# Farnesyl Pyrophosphate Synthase: An Oily Patch Among Lysines and Asparagines

Some binding sites are uniformly greasy, and others are uniformly charged. This one is neither. Methionine, leucine and valine side chains lie beside lysines and asparagines, so a binder has to cover carbon-rich surface without stranding the polar groups next to it. A side chain that suits one part of the patch may be wrong a single helical turn away.

The target is farnesyl pyrophosphate synthase from the stable fly, *Stomoxys calcitrans*, an enzyme that makes a precursor of sterols and other isoprenoids. The binder is a helical miniprotein of 92 residues. The structures and binding effects described here are all computed predictions, not measurements.

Target sequence: MEMGRYFQVQDDYLDCFGDPKITGKIGTDIEENKCSWLAVECMNRANNEQKLTMLECYGKYDPKMIQRVKNLYKSLELPKLYTNYEEIIHTKIKRLISNQTSNDVPCNTLLLMLDNMYQRTH

Starting binder sequence: GDLEELESLARKVREGKATKSDIRRLKRLHGKLQDRYPKEIIKIFMENIDPELSKELEKAADRIIKSGNKKDMKRLAMLLLRQLVADFNRNN

Predicted complex (target, then binder):
Amino acid sequence: MEMGRYFQVQDDYLDCFGDPKITGKIGTDIEENKCSWLAVECMNRANNEQKLTMLECYGKYDPKMIQRVKNLYKSLELPKLYTNYEEIIHTKIKRLISNQTSNDVPCNTLLLMLDNMYQRTH
Amino acid sequence: GDLEELESLARKVREGKATKSDIRRLKRLHGKLQDRYPKEIIKIFMENIDPELSKELEKAADRIIKSGNKKDMKRLAMLLLRQLVADFNRNN
Repeated sequence: MEMGRYFQVQDDYLDCFGDPKITGKIGTDIEENKCSWLAVECMNRANNEQKLTMLECYGKYDPKMIQRVKNLYKSLELPKLYTNYEEIIHTKIKRLISNQTSNDVPCNTLLLMLDNMYQRTH
Repeated sequence: GDLEELESLARKVREGKATKSDIRRLKRLHGKLQDRYPKEIIKIFMENIDPELSKELEKAADRIIKSGNKKDMKRLAMLLLRQLVADFNRNN
């Protein structure tokens, strides 16, 4: 459950900020008016003027409007919010690996999970 | 009907009484109603967000509703939905 939510949050983050050479696609969540994790977190952190910017710019197929949304996300430090969340999840998995050396569950499954997280961002 | 349920769910969010199930239902009802009733959704959601934000959005909402542009009404309704989801997340 927690890993499934993390992958969905990661998908939403990478749609906006991912390198297409790594993700294999160009993101469209902003112009398609998606209720993405980034858009919801933007509403949580934005002041009223910034919310008016979202009203003006979000959900439009205009490169200038799309870039204004991305700039707003950066000014609200949403990339840092994501990387902090990623670090928390990564730390939890490392703790599970450490505990697994005292249990029967093989560590290679947890290491594969860490590798999957790395492959999606790098 | 569906609009009365939408209003009840939005009010639950405003009052801090909504559950995760209520949020899923709110999103589903919004999706069901958005093509036929975007103006009504805007009015319901505007009444159930922070009053200061509602005041800041009031002129834009009036302009968008008067324009009759369904695409713009749906964009505003979705922005308001995102605000309600953010309000839920902050309180839970």

On the target, the site combines helical residues, chiefly Ala39 to Cys57, with loop residues Asn33 to Cys35 and Tyr58 to Lys60. The binder meets it mostly with helix 5, helped by helix 4. In the starting model, binder Leu79 lies against target Met43, Met54 and Leu55, while binder Arg82 hydrogen-bonds to target Asn33. Each trial below changes the running best, and its mutations are carried forward only if predicted binding improves.

## Helix 4 beside Leu55

Trial 1 is Ala60Tyr. Ala60, on binder helix 4, makes only slight contact with target Leu55, so the mutation puts a large aromatic ring where there was a single methyl group. Predicted binding is greatly reduced, and the running best stays as it was. The model no longer places the complex with confidence, so no new contacts can be read. A likely reason is size: the bulky, rigid ring may not fit between the two proteins here.

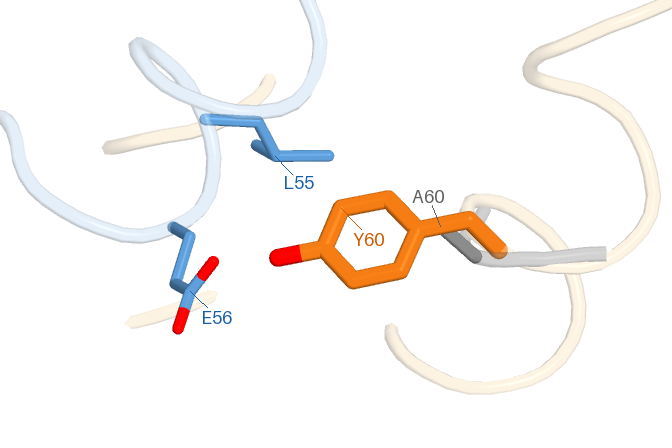
Binder mutation Ala60Tyr laid onto the earlier design's pose, with the old side chain gray, the new one orange, and target Leu55 and Glu56 blue. Dashes in these pictures mark polar contacts in a single prediction; the text counts only contacts that most of the models share.

## Along helix 5

Trial 2 pairs Arg82Trp with Arg90Tyr, both on binder helix 5. Arg82 hydrogen-bonds to target Asn33 and lies against Cys35, Ala39 and Tyr58; Arg90 hydrogen-bonds to target Asn44. The double mutant is predicted to bind much worse, and neither change is kept. Its pose is uncertain, which leaves no reliable contacts to compare. Two flexible side chains have become bulky rings, and one or both may fit poorly, but the pair cannot show which matters more.

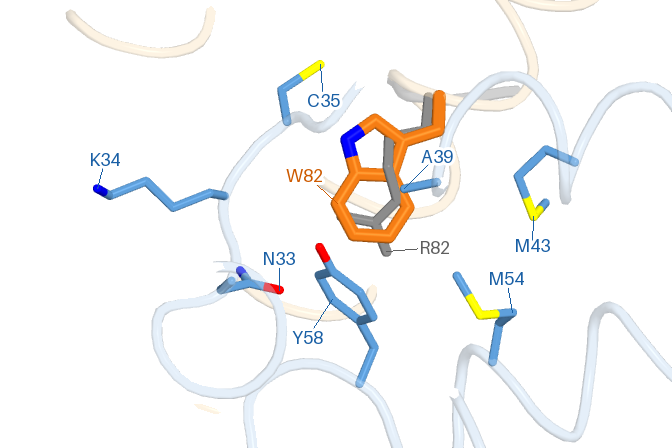
Binder mutation Arg82Trp near target Asn33, Cys35, Ala39 and Tyr58.

Trial 3 combines Leu76Tyr and Leu79Met. Binder Leu76 covers target Leu55, and its neighbor Leu79 covers Met43, Met54 and Leu55. Predicted affinity falls sharply, so both leucines remain. Tyr76 still rests against Leu55, but Met79 keeps only Met43 and Leu55. The lost contact with Met54 may be part of the cause, though the tyrosine could contribute too.

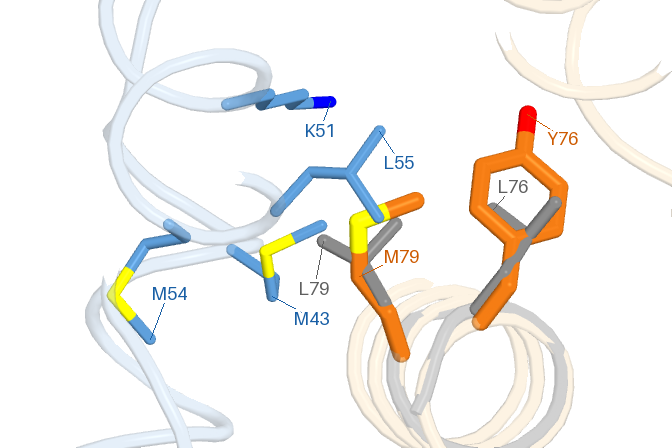
Binder mutations Leu79Met and Leu76Tyr beside target Met43, Lys51, Met54 and Leu55.

Trial 4 makes two conservative-looking changes, Leu53Ile on helix 4 and Val85Ala on helix 5. Leu53 lies against target Asn48 and Lys51, and Val85 against target Val40. The combination is predicted to be strongly damaging, and the running best is unchanged. Confidence in the pose is lost again. Alanine is smaller than valine and would cover less of Val40, which may matter, but the effect of moving the branch at position 53 cannot be separated from it.

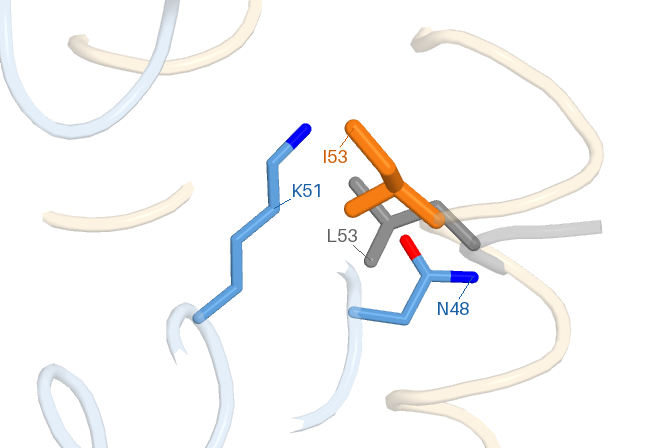
Binder mutation Leu53Ile laid onto the earlier design's pose, near target Asn48 and Lys51.

Trial 5 brings back Ala60Tyr and adds Arg82Tyr. Ala60 still only grazes target Leu55, and Arg82 still has its hydrogen bond to Asn33 and its contacts with Cys35, Ala39 and Tyr58. Predicted binding is far weaker, and both mutations are dropped. No trustworthy pose emerges. Since Ala60Tyr alone has already proved severely damaging in the predictions, it could account for the whole loss; the trial says little about tyrosine at position 82.

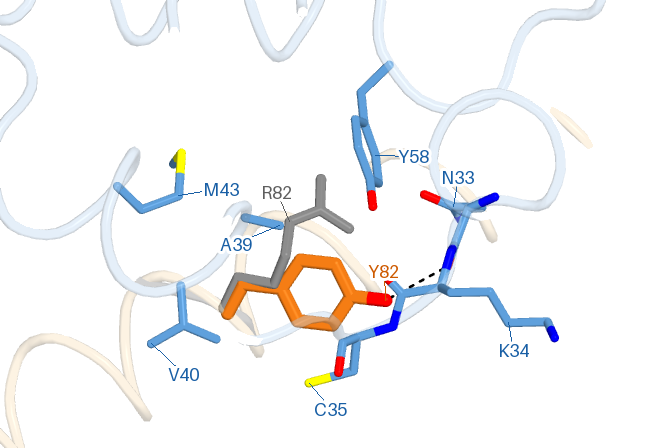
Binder mutation Arg82Tyr among target Asn33, Cys35, Ala39, Val40 and Tyr58.

Trial 6 joins Met78Val to Arg82Lys. Met78 lies against target Asn33, the same residue that Arg82 hydrogen-bonds. Lysine would preserve the positive charge at position 82, while valine would shorten the side chain at 78. Even so, the pair is predicted to bind much worse and is not adopted. The new contacts cannot be read with confidence. Valine's smaller surface may leave Asn33 less well covered, but the separate effect of the lysine is unknown.

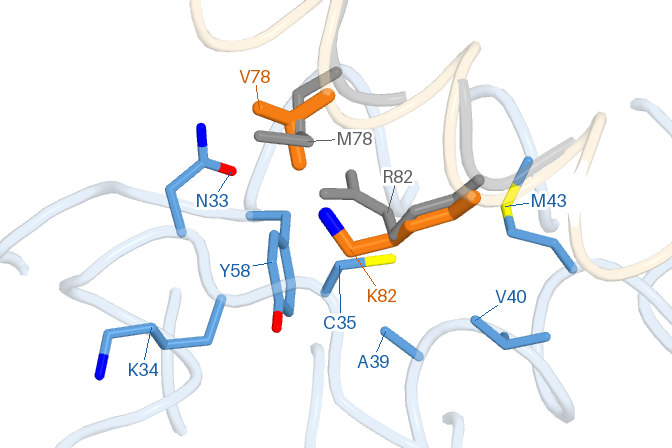
Binder mutations Arg82Lys and Met78Val near target Asn33, Lys34, Cys35 and Tyr58.

## Polar and charged neighbors

Trial 7 changes binder Lys20 to aspartate and Gln83 to isoleucine. Lys20, on helix 2, sits near target Arg5, where two positive charges face each other. Gln83, on helix 5, touches target Met43 and hydrogen-bonds to Lys51. On charge alone, Lys20Asp looks attractive. Yet predicted affinity drops steeply for the pair, and the original residues stay. The model gives no dependable pose. Isoleucine cannot make the side-chain hydrogen bond that glutamine makes to Lys51, which may outweigh any gain near Arg5.

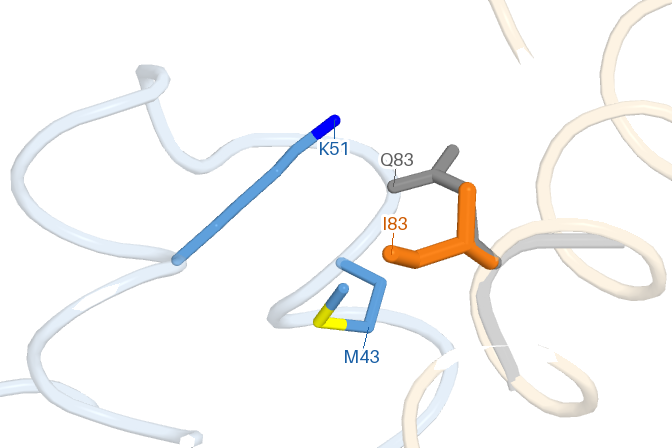
Binder mutation Gln83Ile laid onto the earlier design's pose, beside target Met43 and Lys51.

Trial 8 is a single charge reversal, Glu52Lys, on binder helix 4. Glu52 makes only slight contact with target Asn48. The mutation is predicted to be damaging, though less severely than those before it, and Glu52 is retained. Lys52 grazes Asn48 just as the glutamate did, so contacts do not explain the result. One possibility is charge: a positive side chain may be less welcome near a surface that includes target Lys51.

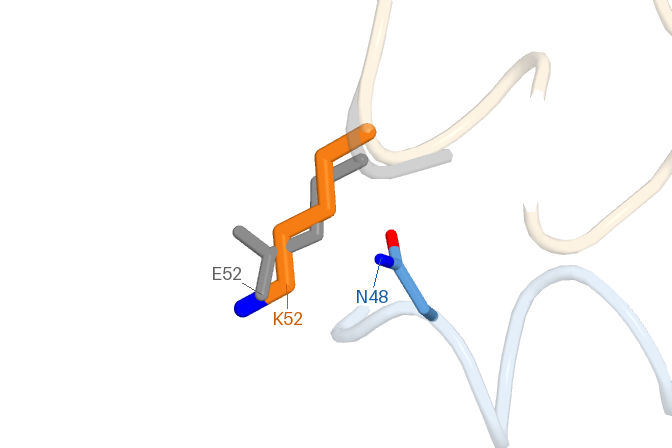
Binder mutation Glu52Lys near target Asn48.

## Facing Met43, Met54 and Leu55

Trial 9 is Leu79Phe, tested alone. In the running best, binder Leu79 lies against target Met43, Met54 and Leu55. Predicted binding is improved, and Phe79 is carried forward. The new ring keeps all three contacts and adds one with Lys51. Elsewhere, Arg75 loses its contact with Gly59, and Leu76 touches Leu55 less. Phenylalanine's larger nonpolar surface probably covers this oily area more fully, enough to outweigh those losses.

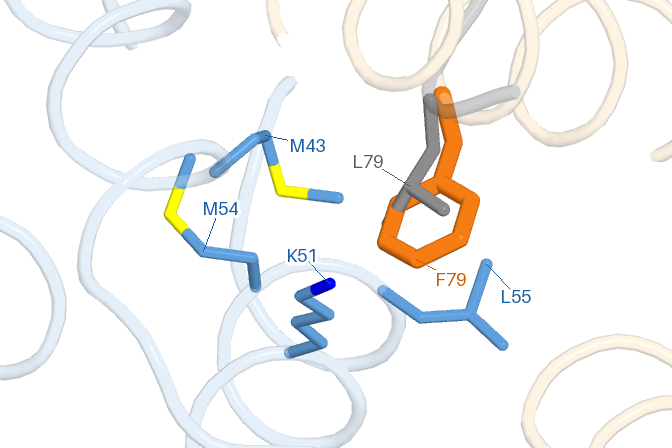
Binder mutation Leu79Phe against target Met43, Lys51, Met54 and Leu55.

Trial 10 starts from the Phe79 design and adds Leu76Phe and Leu84Ile. Leu76 now makes only slight contact with target Leu55, and Leu84 has no steady contact with the target. Predicted binding is essentially unchanged, so neither mutation is adopted. Phe76 does lie more fully against Leu55, while Ile84 still touches nothing on the target. The added contact at the edge seems to be worth little.

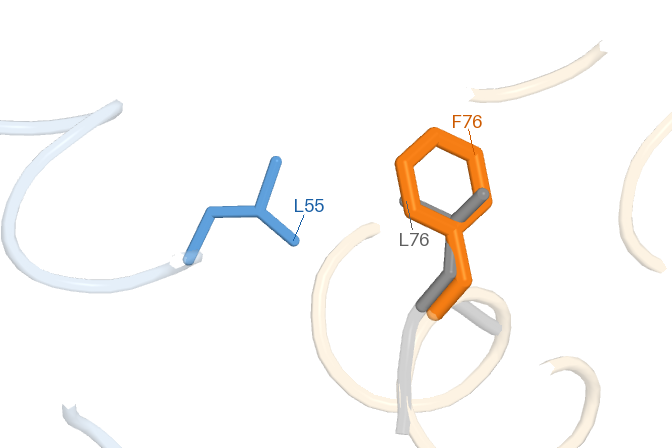
Binder mutation Leu76Phe beside target Leu55.

Trial 11 pairs Lys27Glu on helix 2 with Leu57Phe on helix 4. Lys27 grazes target Cys35, and Leu57 makes light contact with target Leu52 and Leu55. This pair is predicted to bind worse, and the running best keeps both original residues. Phe57 actually gains contact, reaching Lys51, Leu52 and Leu55, while Glu27 still only grazes Cys35. The contacts therefore do not explain the loss, and the trial cannot assign it to either mutation.

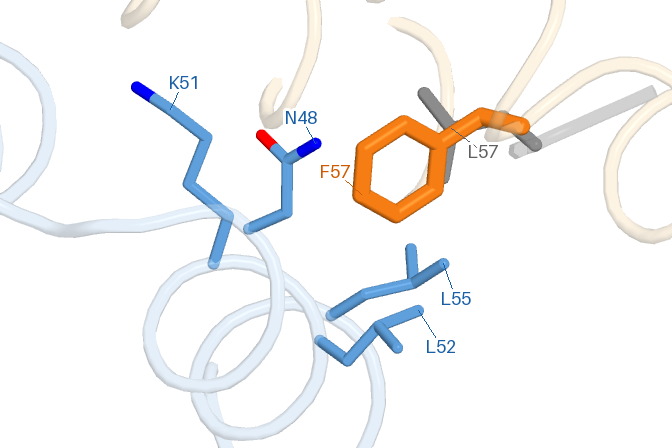
Binder mutation Leu57Phe near target Asn48, Lys51, Leu52 and Leu55.

Trial 12 tests Leu76Phe by itself, again replacing a leucine that only skims target Leu55. It is predicted to be tolerated, with no meaningful change in affinity, and Leu76 stays. As in the earlier pair, the phenylalanine settles against Leu55. Leucine may already be nonpolar enough for this position, so extra ring surface brings no clear benefit.

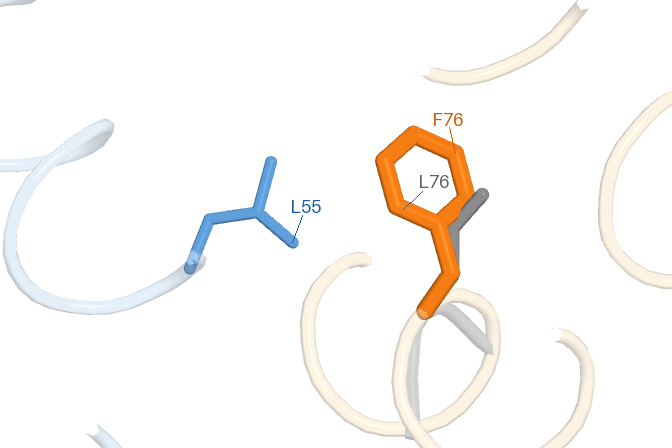
Binder mutation Leu76Phe, tested alone, beside target Leu55.

## From Cys35 to Tyr58

Trial 13 combines Phe79Leu, which restores the starting residue, with Arg82Pro. Phe79 covers target Met43, Lys51, Met54 and Leu55; Arg82 hydrogen-bonds to Asn33 and touches Cys35 and Tyr58. Predicted binding is much weaker, and both mutations are rejected. The contacts alone look respectable: Leu79 reaches Met43, Met54, Leu55 and Tyr58, Pro82 meets Cys35, Ala39 and Val40, and binder Leu81 gains Cys35. Proline commonly disrupts helices, and position 82 lies within one, so strain in helix 5 is a plausible cause alongside the loss of Phe79.

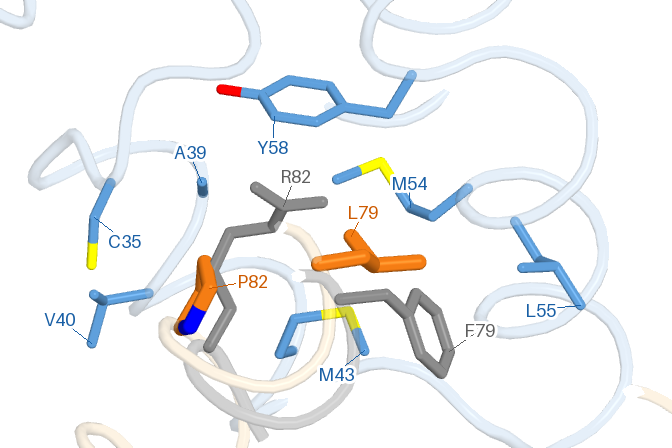
Binder mutations Arg82Pro and Phe79Leu among target Cys35, Val40, Met43, Met54 and Tyr58.

Trial 14 couples Ala60Lys with Arg82Ile. In the running best, Ala60 has no steady contact with the target, while Arg82 hydrogen-bonds to target Asn33 and rests against Cys35 and Tyr58. The pair is predicted to be advantageous, and both mutations join Phe79 in the running best. Lys60 now lies along Leu55, Ile82 touches Cys35, Ala39, Val40, Met43 and Tyr58, and Arg75 regains Gly59. The hydrogen bond to Asn33 is gone, but a compact nonpolar side chain probably suits the oily surroundings of position 82 better. How the gain divides between the two mutations is unknown.

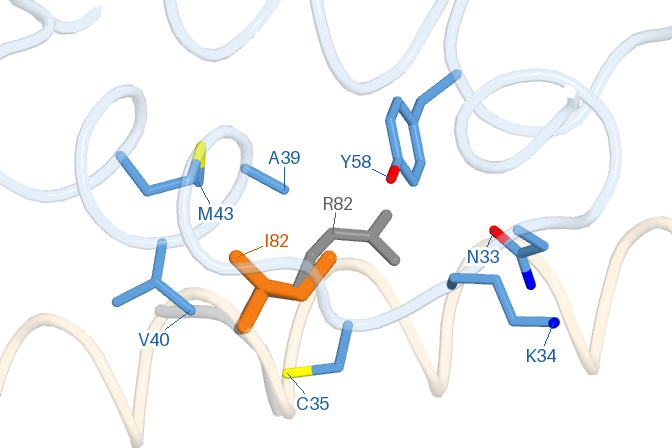
Binder mutation Arg82Ile among target Cys35, Ala39, Val40, Met43 and Tyr58.

## The Asn44 end and the helix 4 margin

Trial 15 is Arg90Lys, near the end of binder helix 5. Arg90 hydrogen-bonds to target Asn44. Predicted affinity neither rises nor falls appreciably, and Arg90 remains. Lys90 keeps the positive charge but makes only light contact with Asn44, without the hydrogen bond. That bond may therefore contribute little to predicted binding.

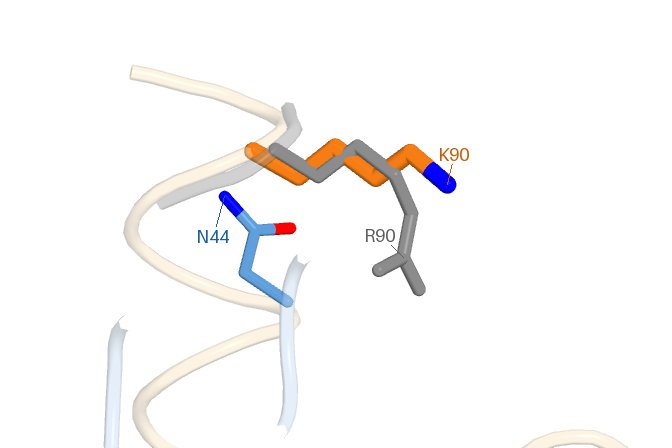
Binder mutation Arg90Lys near target Asn44.

Trial 16 changes Glu56 to isoleucine and Ile82 to leucine. Glu56, on helix 4, skims target Asn48; Ile82 covers Cys35, Ala39, Val40, Met43 and Tyr58. Together they leave predicted binding unchanged, and neither is carried forward. Ile56 gains contact with Asn48 and Leu52, and binder Met78 gains Lys34, while Leu82 gives up Val40 and Met43. These gains and losses may cancel.

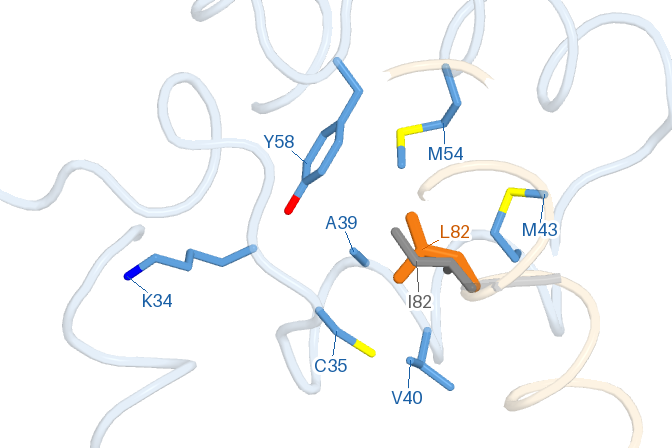
Binder mutation Ile82Leu near target Cys35, Ala39, Val40, Met43 and Tyr58.

Trial 17 replaces two binder leucines with isoleucine, Leu57Ile and Leu76Ile. Leu57 lightly touches target Leu52 and Leu55, and Leu76 lightly touches Leu55. The pair is predicted to be tolerated, but with no gain the leucines stay. Ile57 rests more firmly on Leu55, and Ile76 touches it as lightly as before. Isoleucine and leucine are similar in size and equally nonpolar, which fits the small effect.

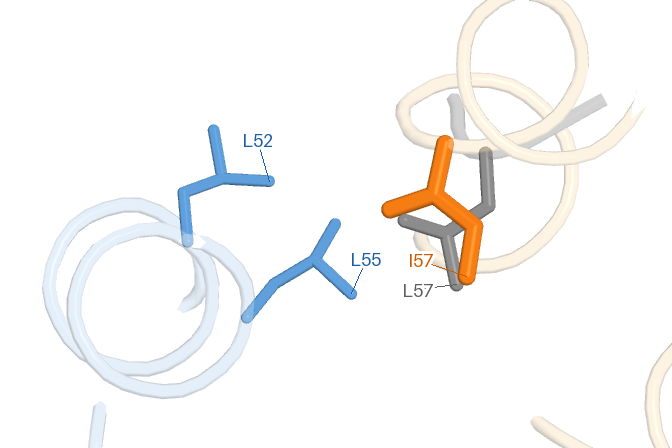
Binder mutation Leu57Ile beside target Leu52 and Leu55.

## Where helix 5 meets Gly59 and Lys60

Trial 18 combines Arg75Ala with Phe79Tyr. The Arg75 side chain hydrogen-bonds to the backbone of target Leu55, Glu56 and Tyr58 and lies against Gly59 and Lys60, despite sharing Lys60's positive charge. Phe79 covers Met43, Lys51, Met54 and Leu55. Predicted binding is reduced, and both original residues are retained. Ala75 only skims Asn33. Tyr79 keeps Met43, Met54 and Leu55 and hydrogen-bonds to the backbone of Lys51. Alanine cannot replace arginine's hydrogen bonds, a likely cause of the loss, although the tyrosine may share in it.

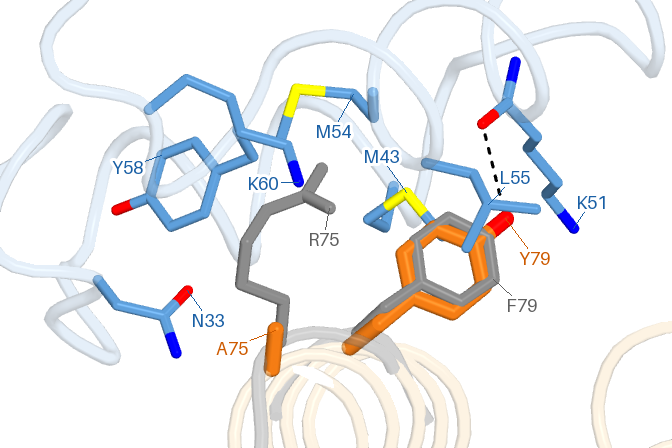
Binder mutations Phe79Tyr and Arg75Ala near target Met43, Lys51, Leu55, Tyr58 and Lys60.

## The final design

The overall best design is the one reached in trial 14. It differs from the start by Leu79Phe, Ala60Lys and Arg82Ile, and its predicted binding is much stronger than the starting design's. The model places its interface with confidence.

Final binder sequence: GDLEELESLARKVREGKATKSDIRRLKRLHGKLQDRYPKEIIKIFMENIDPELSKELEKKADRIIKSGNKKDMKRLAMFLLIQLVADFNRNN

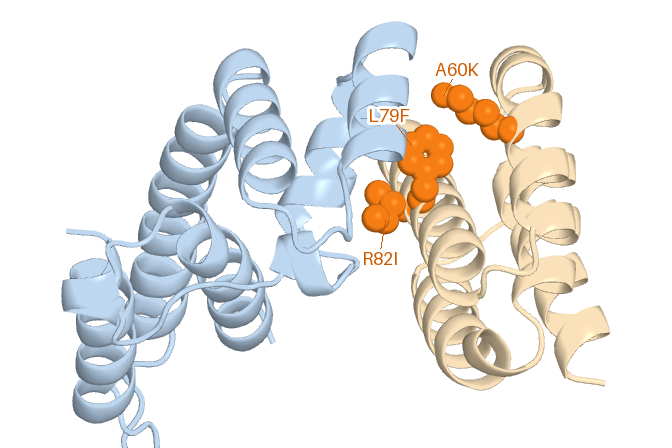
The whole final complex, with the target pale blue, the binder pale orange, and the side chains that differ from the start shown as orange spheres.

## What this target wants from a binder

The predictions favor a binder whose helix 5 presents a nonpolar center flanked by selected polar contacts. Position 79 carries the clearest lesson. It faces target Met43, Met54 and Leu55, and phenylalanine is predicted to beat leucine there in a direct, single-mutation comparison. Methionine and tyrosine appeared only in weaker pairs, so the case against them is less certain.

Position 82, among Cys35, Ala39, Val40 and Tyr58, appears to want a medium-sized, branched nonpolar side chain. Isoleucine arrived in an improved pair, and leucine was tolerated in another. Tryptophan, tyrosine, lysine and proline all occurred in strongly damaging pairs; proline carries the added risk of disturbing the helix.

At position 60, near Leu55, tyrosine is best avoided, since it was severely damaging on its own. Lysine is compatible with the best design, but its separate contribution is unproven. Position 75 is a sensible place to keep arginine, whose side chain reaches the target backbone around Leu55 to Tyr58, though its loss was tested only alongside another mutation.

Some positions are more forgiving. Position 76 accepts leucine or phenylalanine, and isoleucine was tolerated there in a pair. Lysine can replace Arg90 with little predicted effect. Position 52 favors glutamate over lysine.

The evidence is thinner for Leu53, Met78, Gln83 and Val85, whose replacements were tested only in damaging pairs. Keeping them is the cautious choice until single mutations separate the effects. More broadly, added contact is not a reliable guide by itself: phenylalanine gained contact at positions 57 and 76 without any predicted improvement. What the predictions favor is nonpolar bulk at the center, the right shape beside it, and care with polar groups at the edges.